Engineer: The target is a multi-ubiquitin domain-containing protein from Pseudomonadota, possibly just one domain of it.

Target sequence: MTNAAQHATKIVLNLDEIEVHQEKLTYAQLVHLAYPQDPPADTSDFIYTITITYPDGESLSLARGDKPVPVKEGMVCHVRKTGRS

Starting minibinder: MSEEEIKKKLKKLIELRMKTFVKNDVKKFKSAEEAWIRFSFIMIKIGKRSIDALRDVLSEEERERLKETFMEMLEGFKKEFLKRFRKKKEEAKQ

A model of the two together, with the target as the first chain:
Amino acid sequence: MTNAAQHATKIVLNLDEIEVHQEKLTYAQLVHLAYPQDPPADTSDFIYTITITYPDGESLSLARGDKPVPVKEGMVCHVRKTGRS
Amino acid sequence: MSEEEIKKKLKKLIELRMKTFVKNDVKKFKSAEEAWIRFSFIMIKIGKRSIDALRDVLSEEERERLKETFMEMLEGFKKEFLKRFRKKKEEAKQ
């Protein structure tokens, strides 16, 4: 067990509770967290669908090239591999 | 992943979101019942989406059955939600 940073934030990714230390997460970072064995998302032929639902119920979609999304305690992220472009 | 493991994760999801909702949103609602309606609406969307994210390992029939189970599970949290919300709202008045 390592001595974790004091700014760990608990989020839910595809039903997995995980702790992240970033204040914001990118498309590529979320794809990697969900599919760690896949090649980097920014160069992938696959299209990943990302939906973030914040604690207040507001949701957004995150696509390749979008600005990083803020991380908030308890936000729910859904990352799905959908198809090829 | 087994159906039992999925149900456990869905239950934990409700628990985490309930804690966060009550912590951050108590002032936005006049009554615990109004808050429950909003919370449960959000949870239904999140739960169904979480189950459908498992389409690679679960058939459509299995996912629909799990959605029914999730709705029952969520309803089972109503009393705890109302209790926590009312307690937190009372603390905010003092």

Analyst: All structures and binding outcomes here are computed, not measured.

Engineer: The first mutant combines L16M in the binder's first helix with R49K in its second. What happens?

Analyst: The modelled interaction gets weaker. Leu16 lies against the target's Lys10 and Glu17, whereas methionine shifts to Val12 and Gly74. Arg49 touches the target's Thr51 and His78 and hydrogen-bonds to Thr53, but lysine only grazes His78. Either mutation could be responsible, and the starting design remains the parent.

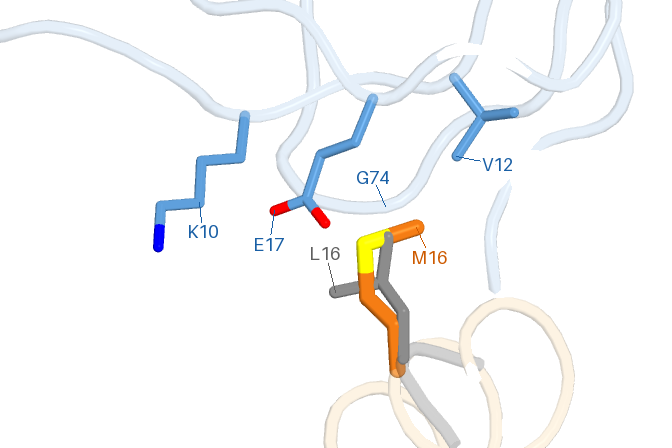
L16M beside target Lys10, Val12, Glu17 and Gly74, with the old side chain gray, the new one orange and target residues blue. Throughout, dashed lines are the polar contacts of just the one model drawn; some don't hold up in repeat predictions, and the text doesn't count them.

Engineer: What about K9L, in the first helix?

Analyst: That is a large predicted loss. Lys9 rests against the target's Leu15 and forms a salt bridge with Asp16. With leucine, the model cannot place the binder reliably. Leucine could supply nonpolar contact but no charge, so the missing salt bridge is a plausible cause.

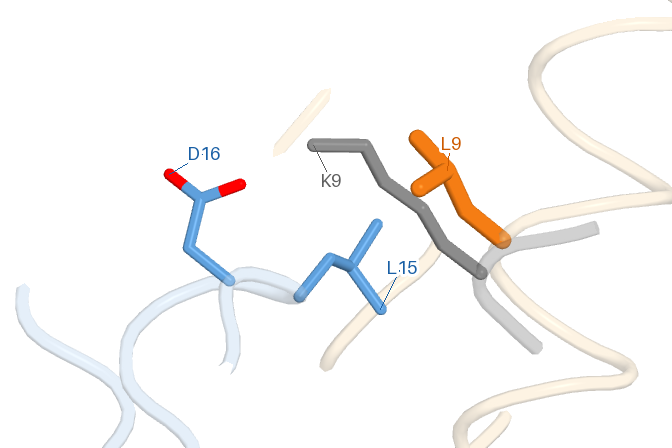
K9L with target Leu15 and Asp16.

Engineer: And S50Q, in the second helix?

Analyst: This mutant is far less likely to bind, by the model. Ser50 sits against the target's Leu15 and hydrogen-bonds to His78, including through the backbone. The mutant has no dependable docked position. Glutamine can also form hydrogen bonds, but it is probably too long for such a close approach.

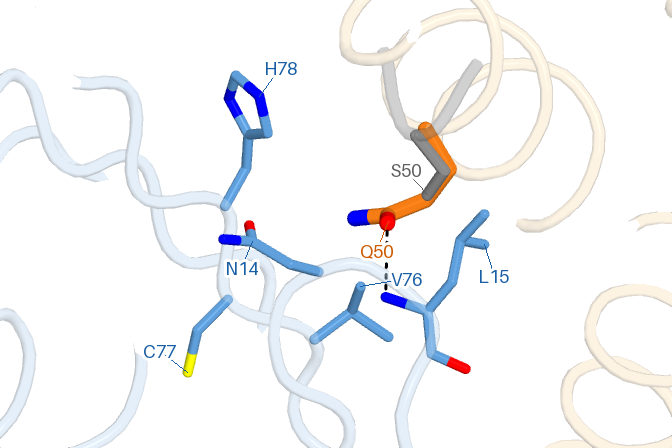
S50Q among target Asn14, Leu15, Val76, Cys77 and His78.

Engineer: Back in the first helix, how does L13E fare?

Analyst: It is predicted to weaken binding sharply. Leu13 makes a hydrophobic contact with Val12 on a target strand, and with glutamate the binding arrangement becomes uncertain. Burying a carboxylate against a nonpolar side chain means shedding water with little in return, which may explain the loss.

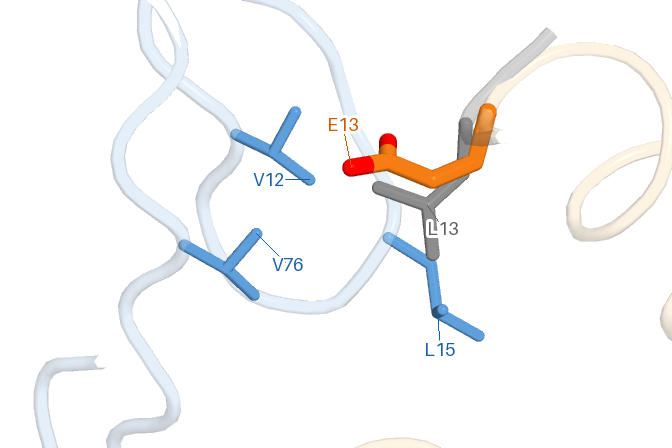
L13E near target Val12, Leu15 and Val76.

Engineer: What does L16F do?

Analyst: It gives a predicted gain. Phenylalanine keeps leucine's contacts with the target's Lys10 and Glu17 and also reaches Val12, Glu73 and Gly74. The binder's Arg17 picks up a hydrogen bond to the backbone of target Pro55. The flat ring seems to cover this patch of strand and loop more fully than leucine does. This mutant becomes the parent.

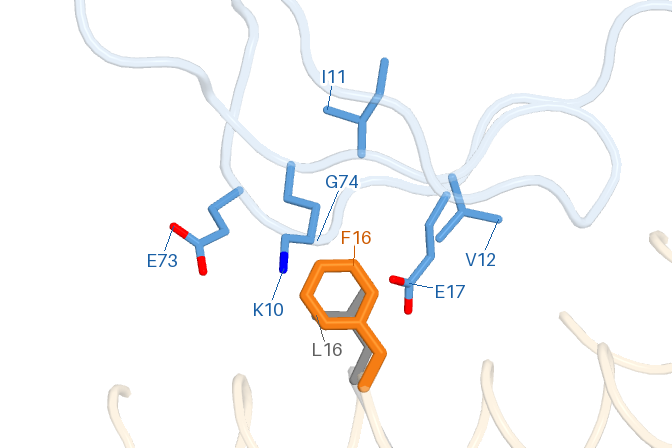
L16F with target Lys10, Ile11, Val12, Glu17, Glu73 and Gly74.

Engineer: From there, what about F16Y together with R49Q?

Analyst: The pair is less likely to bind, by the model. Tyrosine hydrogen-bonds to the target's Glu73 and to the backbone of Lys10 and Gly74, but gives up Glu17. Gln49 retains the bond to target Thr53 while losing Thr51 and His78. Elsewhere, the binder's Ser50 and Ala53 settle against His78, and its Thr20 leaves target Pro55. The new hydrogen bonds may not repay the cost of taking a hydroxyl out of water, though either mutation could be to blame. The parent stays.

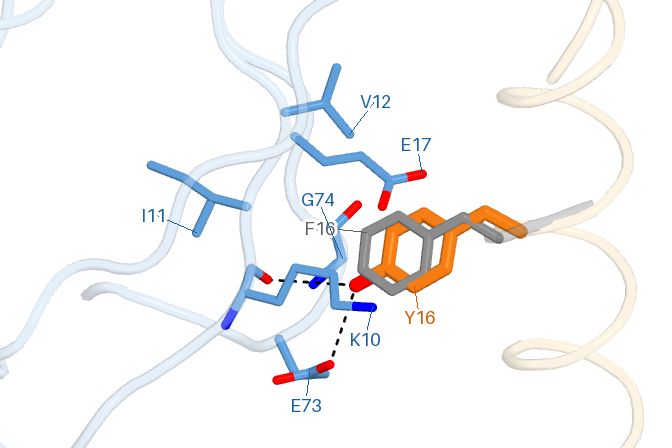
F16Y with target Lys10, Ile11, Val12, Glu17, Glu73 and Gly74.

Engineer: How about L10V, in the first helix?

Analyst: Predicted binding is essentially unchanged. Both leucine and valine touch the target's Leu15, so a smaller hydrophobic side chain appears sufficient. The parent keeps Leu10.

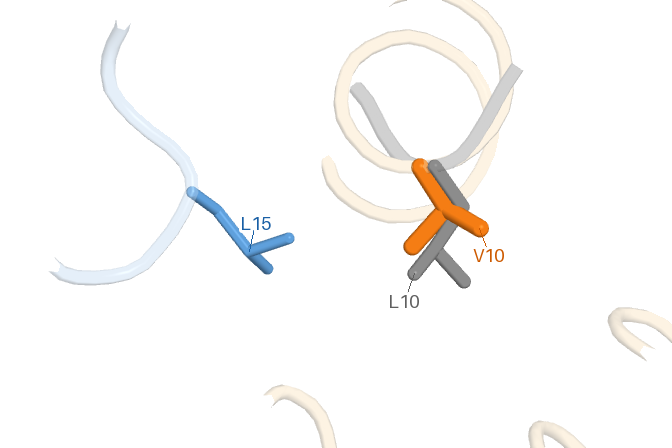
L10V next to target Leu15.

Engineer: What comes of R17M with R49S, in the first and second helices?

Analyst: Together they are predicted to strengthen binding. Arg17 hydrogen-bonds to the target backbone at Tyr54, Pro55 and Gly74 and touches Val76. Methionine gives up those bonds and lies against Gly74 and Val76. Ser49 only brushes target His78, losing arginine's contacts with Thr51 and Thr53.

The surroundings change too. The target's Glu73 now touches binder Thr20, forms a salt bridge with Lys23 and accepts a hydrogen bond from Asn24, while parting from Phe16. Binder Thr20 loses target Pro55, and Ser50 loses target Leu15. An uncharged side chain may suit the surface around Val76 better, but neither mutation can take the credit alone. Both enter the parent.

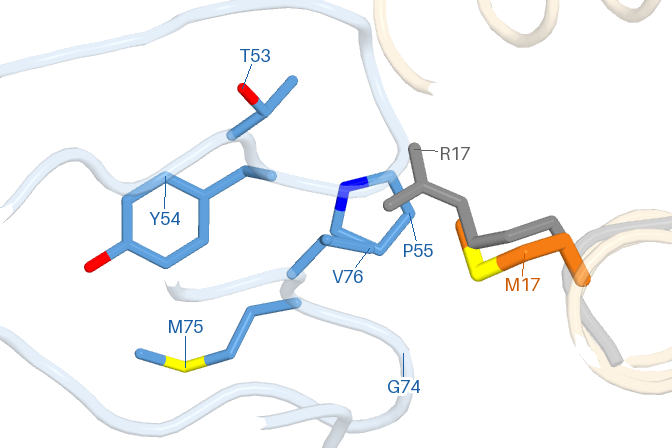
R17M among target Thr53, Tyr54, Pro55, Gly74, Met75 and Val76.

Engineer: And K7I in the first helix, paired with R55D in the loop after the second?

Analyst: The modelled interaction stays about level. Neither lysine nor isoleucine at position 7 has a lasting contact with the target. Arg55 lies against the target's Arg80 despite their like charges, and aspartate replaces that with a salt bridge. This looks favorable, so the contacts do not explain the flat result. Neither mutation is kept.

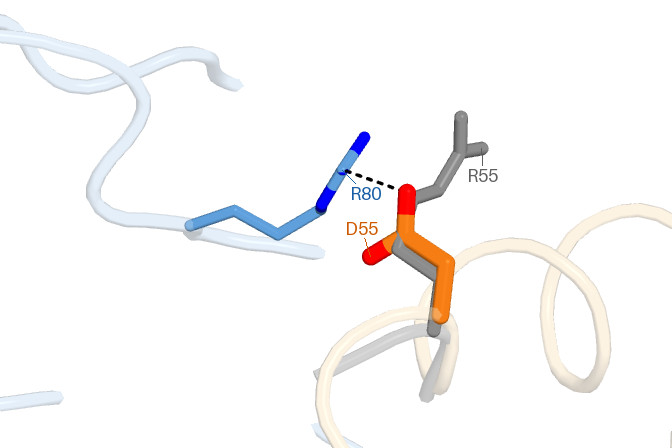
R55D beside target Arg80.

Engineer: What happens with F16W?

Analyst: The predicted loss is large. Tryptophan keeps phenylalanine's contacts with the target's Lys10, Val12, Glu17 and Gly74, and adds Ile11. Those contacts alone do not account for the drop. The larger ring may fit with strain or bury its polar NH poorly. Phe16 stays.

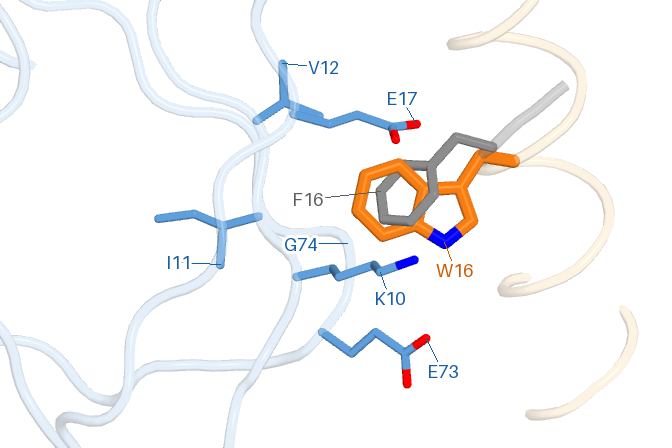
F16W with target Lys10, Ile11, Val12, Glu17, Glu73 and Gly74.

Engineer: Further along that helix, what about N24Q?

Analyst: It is predicted to weaken binding. Asn24 hydrogen-bonds to the target's Glu73, while glutamine makes no consistent contact. The amide is the same, but the extra methylene probably leaves it more mobile and less well placed.

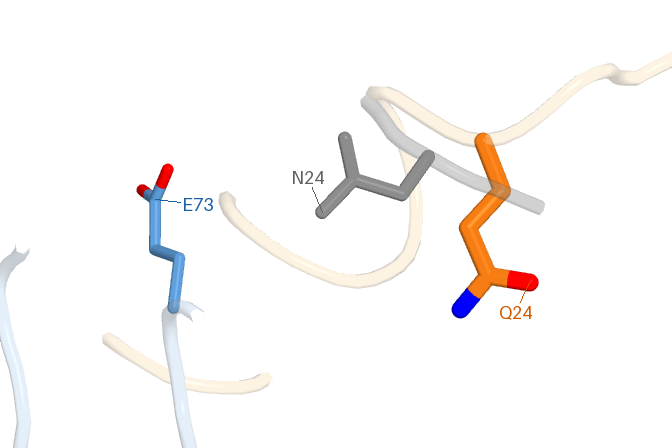
N24Q near target Glu73.

Engineer: How does K9R compare with the parent?

Analyst: The modelled interaction weakens. Arginine still touches the target's Leu15, but lysine's salt bridge to Asp16 disappears. Taken with K9L, this suggests that the position needs a positive charge in the right place, which lysine's length and shape provide.

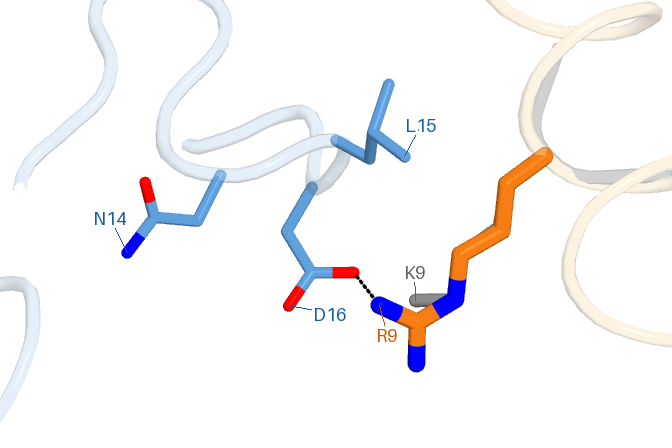
K9R with target Asn14, Leu15 and Asp16.

Engineer: And L10E?

Analyst: By the model, this mutant is much less likely to bind. In this parent, Leu10 only skims the target's Leu15. Glutamate loses that contact, and the hydrogen bond from binder Asn24 to target Glu73 also goes. So light a contact hardly explains so large a loss. Since valine is tolerated, hydrophobic character may matter here, perhaps for the binder's own fold.

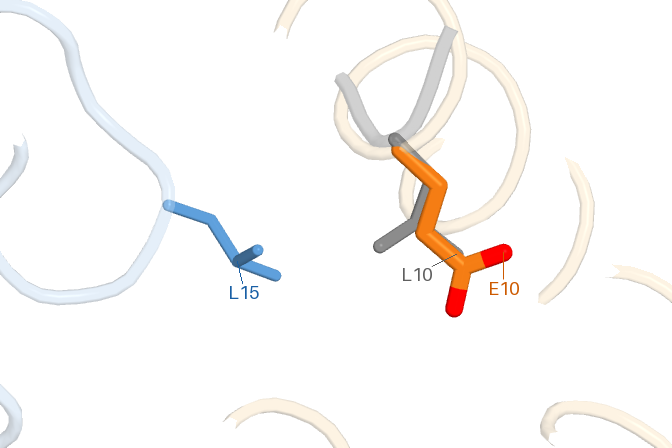
L10E next to target Leu15.

Engineer: What does K23R do, in the first helix?

Analyst: It makes no appreciable difference to predicted binding. Lysine and arginine both form the salt bridge with the target's Glu73, so this position seems less particular about shape than position 9. Lys23 remains in the parent.

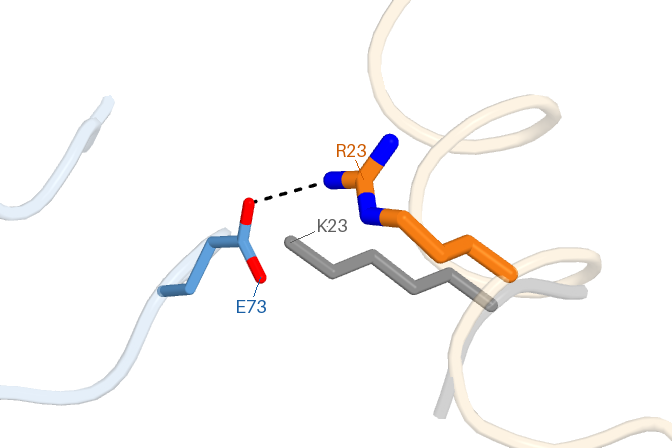
K23R beside target Glu73.

Engineer: What about I37A in the second helix, with K79E in the third?

Analyst: The result is a large predicted loss. Neither Ile37 nor Lys79 has a persistent target contact in the parent, yet the model finds no reliable placement for the mutant. The effect is presumably indirect: trimming isoleucine could loosen the helical bundle, and reversing a charge could upset its electrostatics. The two cannot be separated here, and neither is kept.

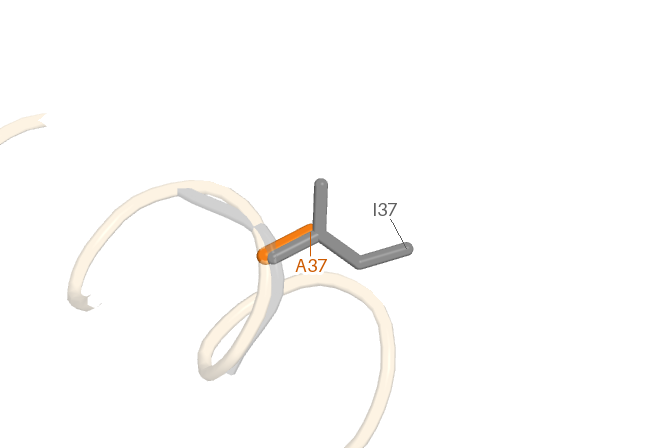
I37A with the mutant laid onto the parent's pose, where no target residue is close enough to be drawn.

Engineer: How does T20V fare, in the first helix?

Analyst: The modelled interaction gets stronger. Thr20 touches the target's Glu73, and valine keeps that contact while adding Pro55. Binder Met17 now reaches Pro55 too. Valine is about the size of threonine, with a methyl in place of the hydroxyl, which likely suits proline's nonpolar ring. The gain comes even though binder Asn24 loses its hydrogen bond to Glu73, so that bond appears dispensable here. This is the new parent.

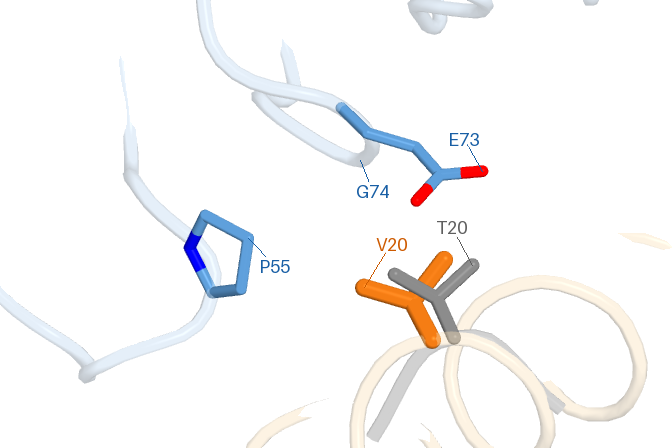
T20V with target Pro55, Glu73 and Gly74.

Engineer: And L13F in the first helix, with D56S in the binder's loop?

Analyst: They are predicted to weaken binding greatly. Phenylalanine keeps leucine's contact with the target's Val12 and adds Val76, while serine loses the salt bridge from binder Asp56 to target Arg80. The binder's Leu10 and Ser50 gain contact with target Leu15, but Met17 leaves Pro55 and Arg55 leaves Arg80. The bulkier ring may displace its neighbors, the salt bridge may be important, or both. The parent stays.

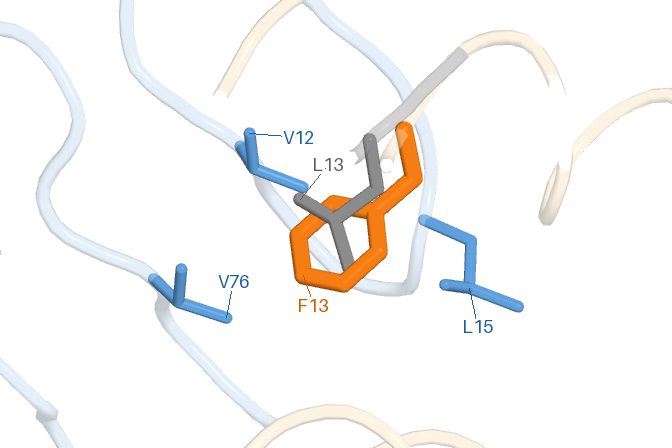
L13F near target Val12, Leu15 and Val76.

Engineer: Which design comes out best overall?

Analyst: The one carrying L16F, R17M, T20V and R49S. It is predicted to bind far better than the start, with a confidently modelled interface.

Final sequence: MSEEEIKKKLKKLIEFMMKVFVKNDVKKFKSAEEAWIRFSFIMIKIGKSSIDALRDVLSEEERERLKETFMEMLEGFKKEFLKRFRKKKEEAKQ

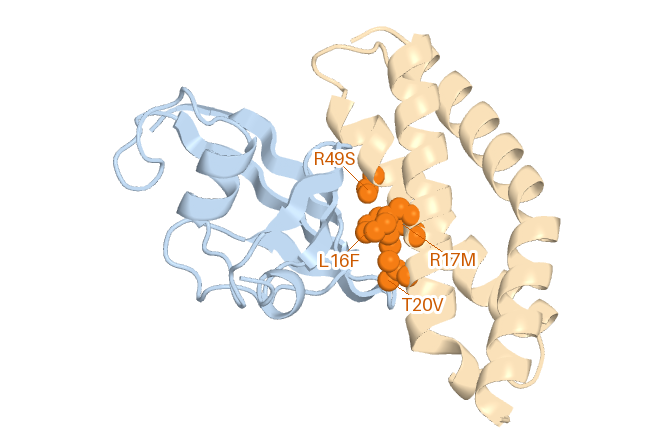
The final complex, with the target pale blue, the binder pale orange and side chains that differ from the start as orange spheres.

Engineer: So what does this target want from a binder?

Analyst: The predictions favor a nonpolar face on the first helix: Leu13 against target Val12, Phe16 across Lys10, Val12, Glu17 and Gly74, Met17 against Pro55, Gly74 and Val76, and Val20 against Pro55 and Glu73. Positive charges flank it, with lysine preferred at 9 for target Asp16, and lysine or arginine at 23 for Glu73.

On the second helix, they favor a small serine at 50 for target His78. Serine at 49 is supported only alongside Met17. The model also has binder Ile42 against target Asp56 and Gly57, Ile46 against Thr53 and Val76, and Arg38 and Lys45 hydrogen-bonding to the target backbone, though none of these is varied. In the binder's loop, Asp56 pairs with target Arg80.

The predictions disfavor glutamate at 10 or 13, leucine or arginine at 9, tryptophan at 16, and glutamine at 24 or 50. They also caution against assuming that extra contacts help, or that residues away from the interface are free to change.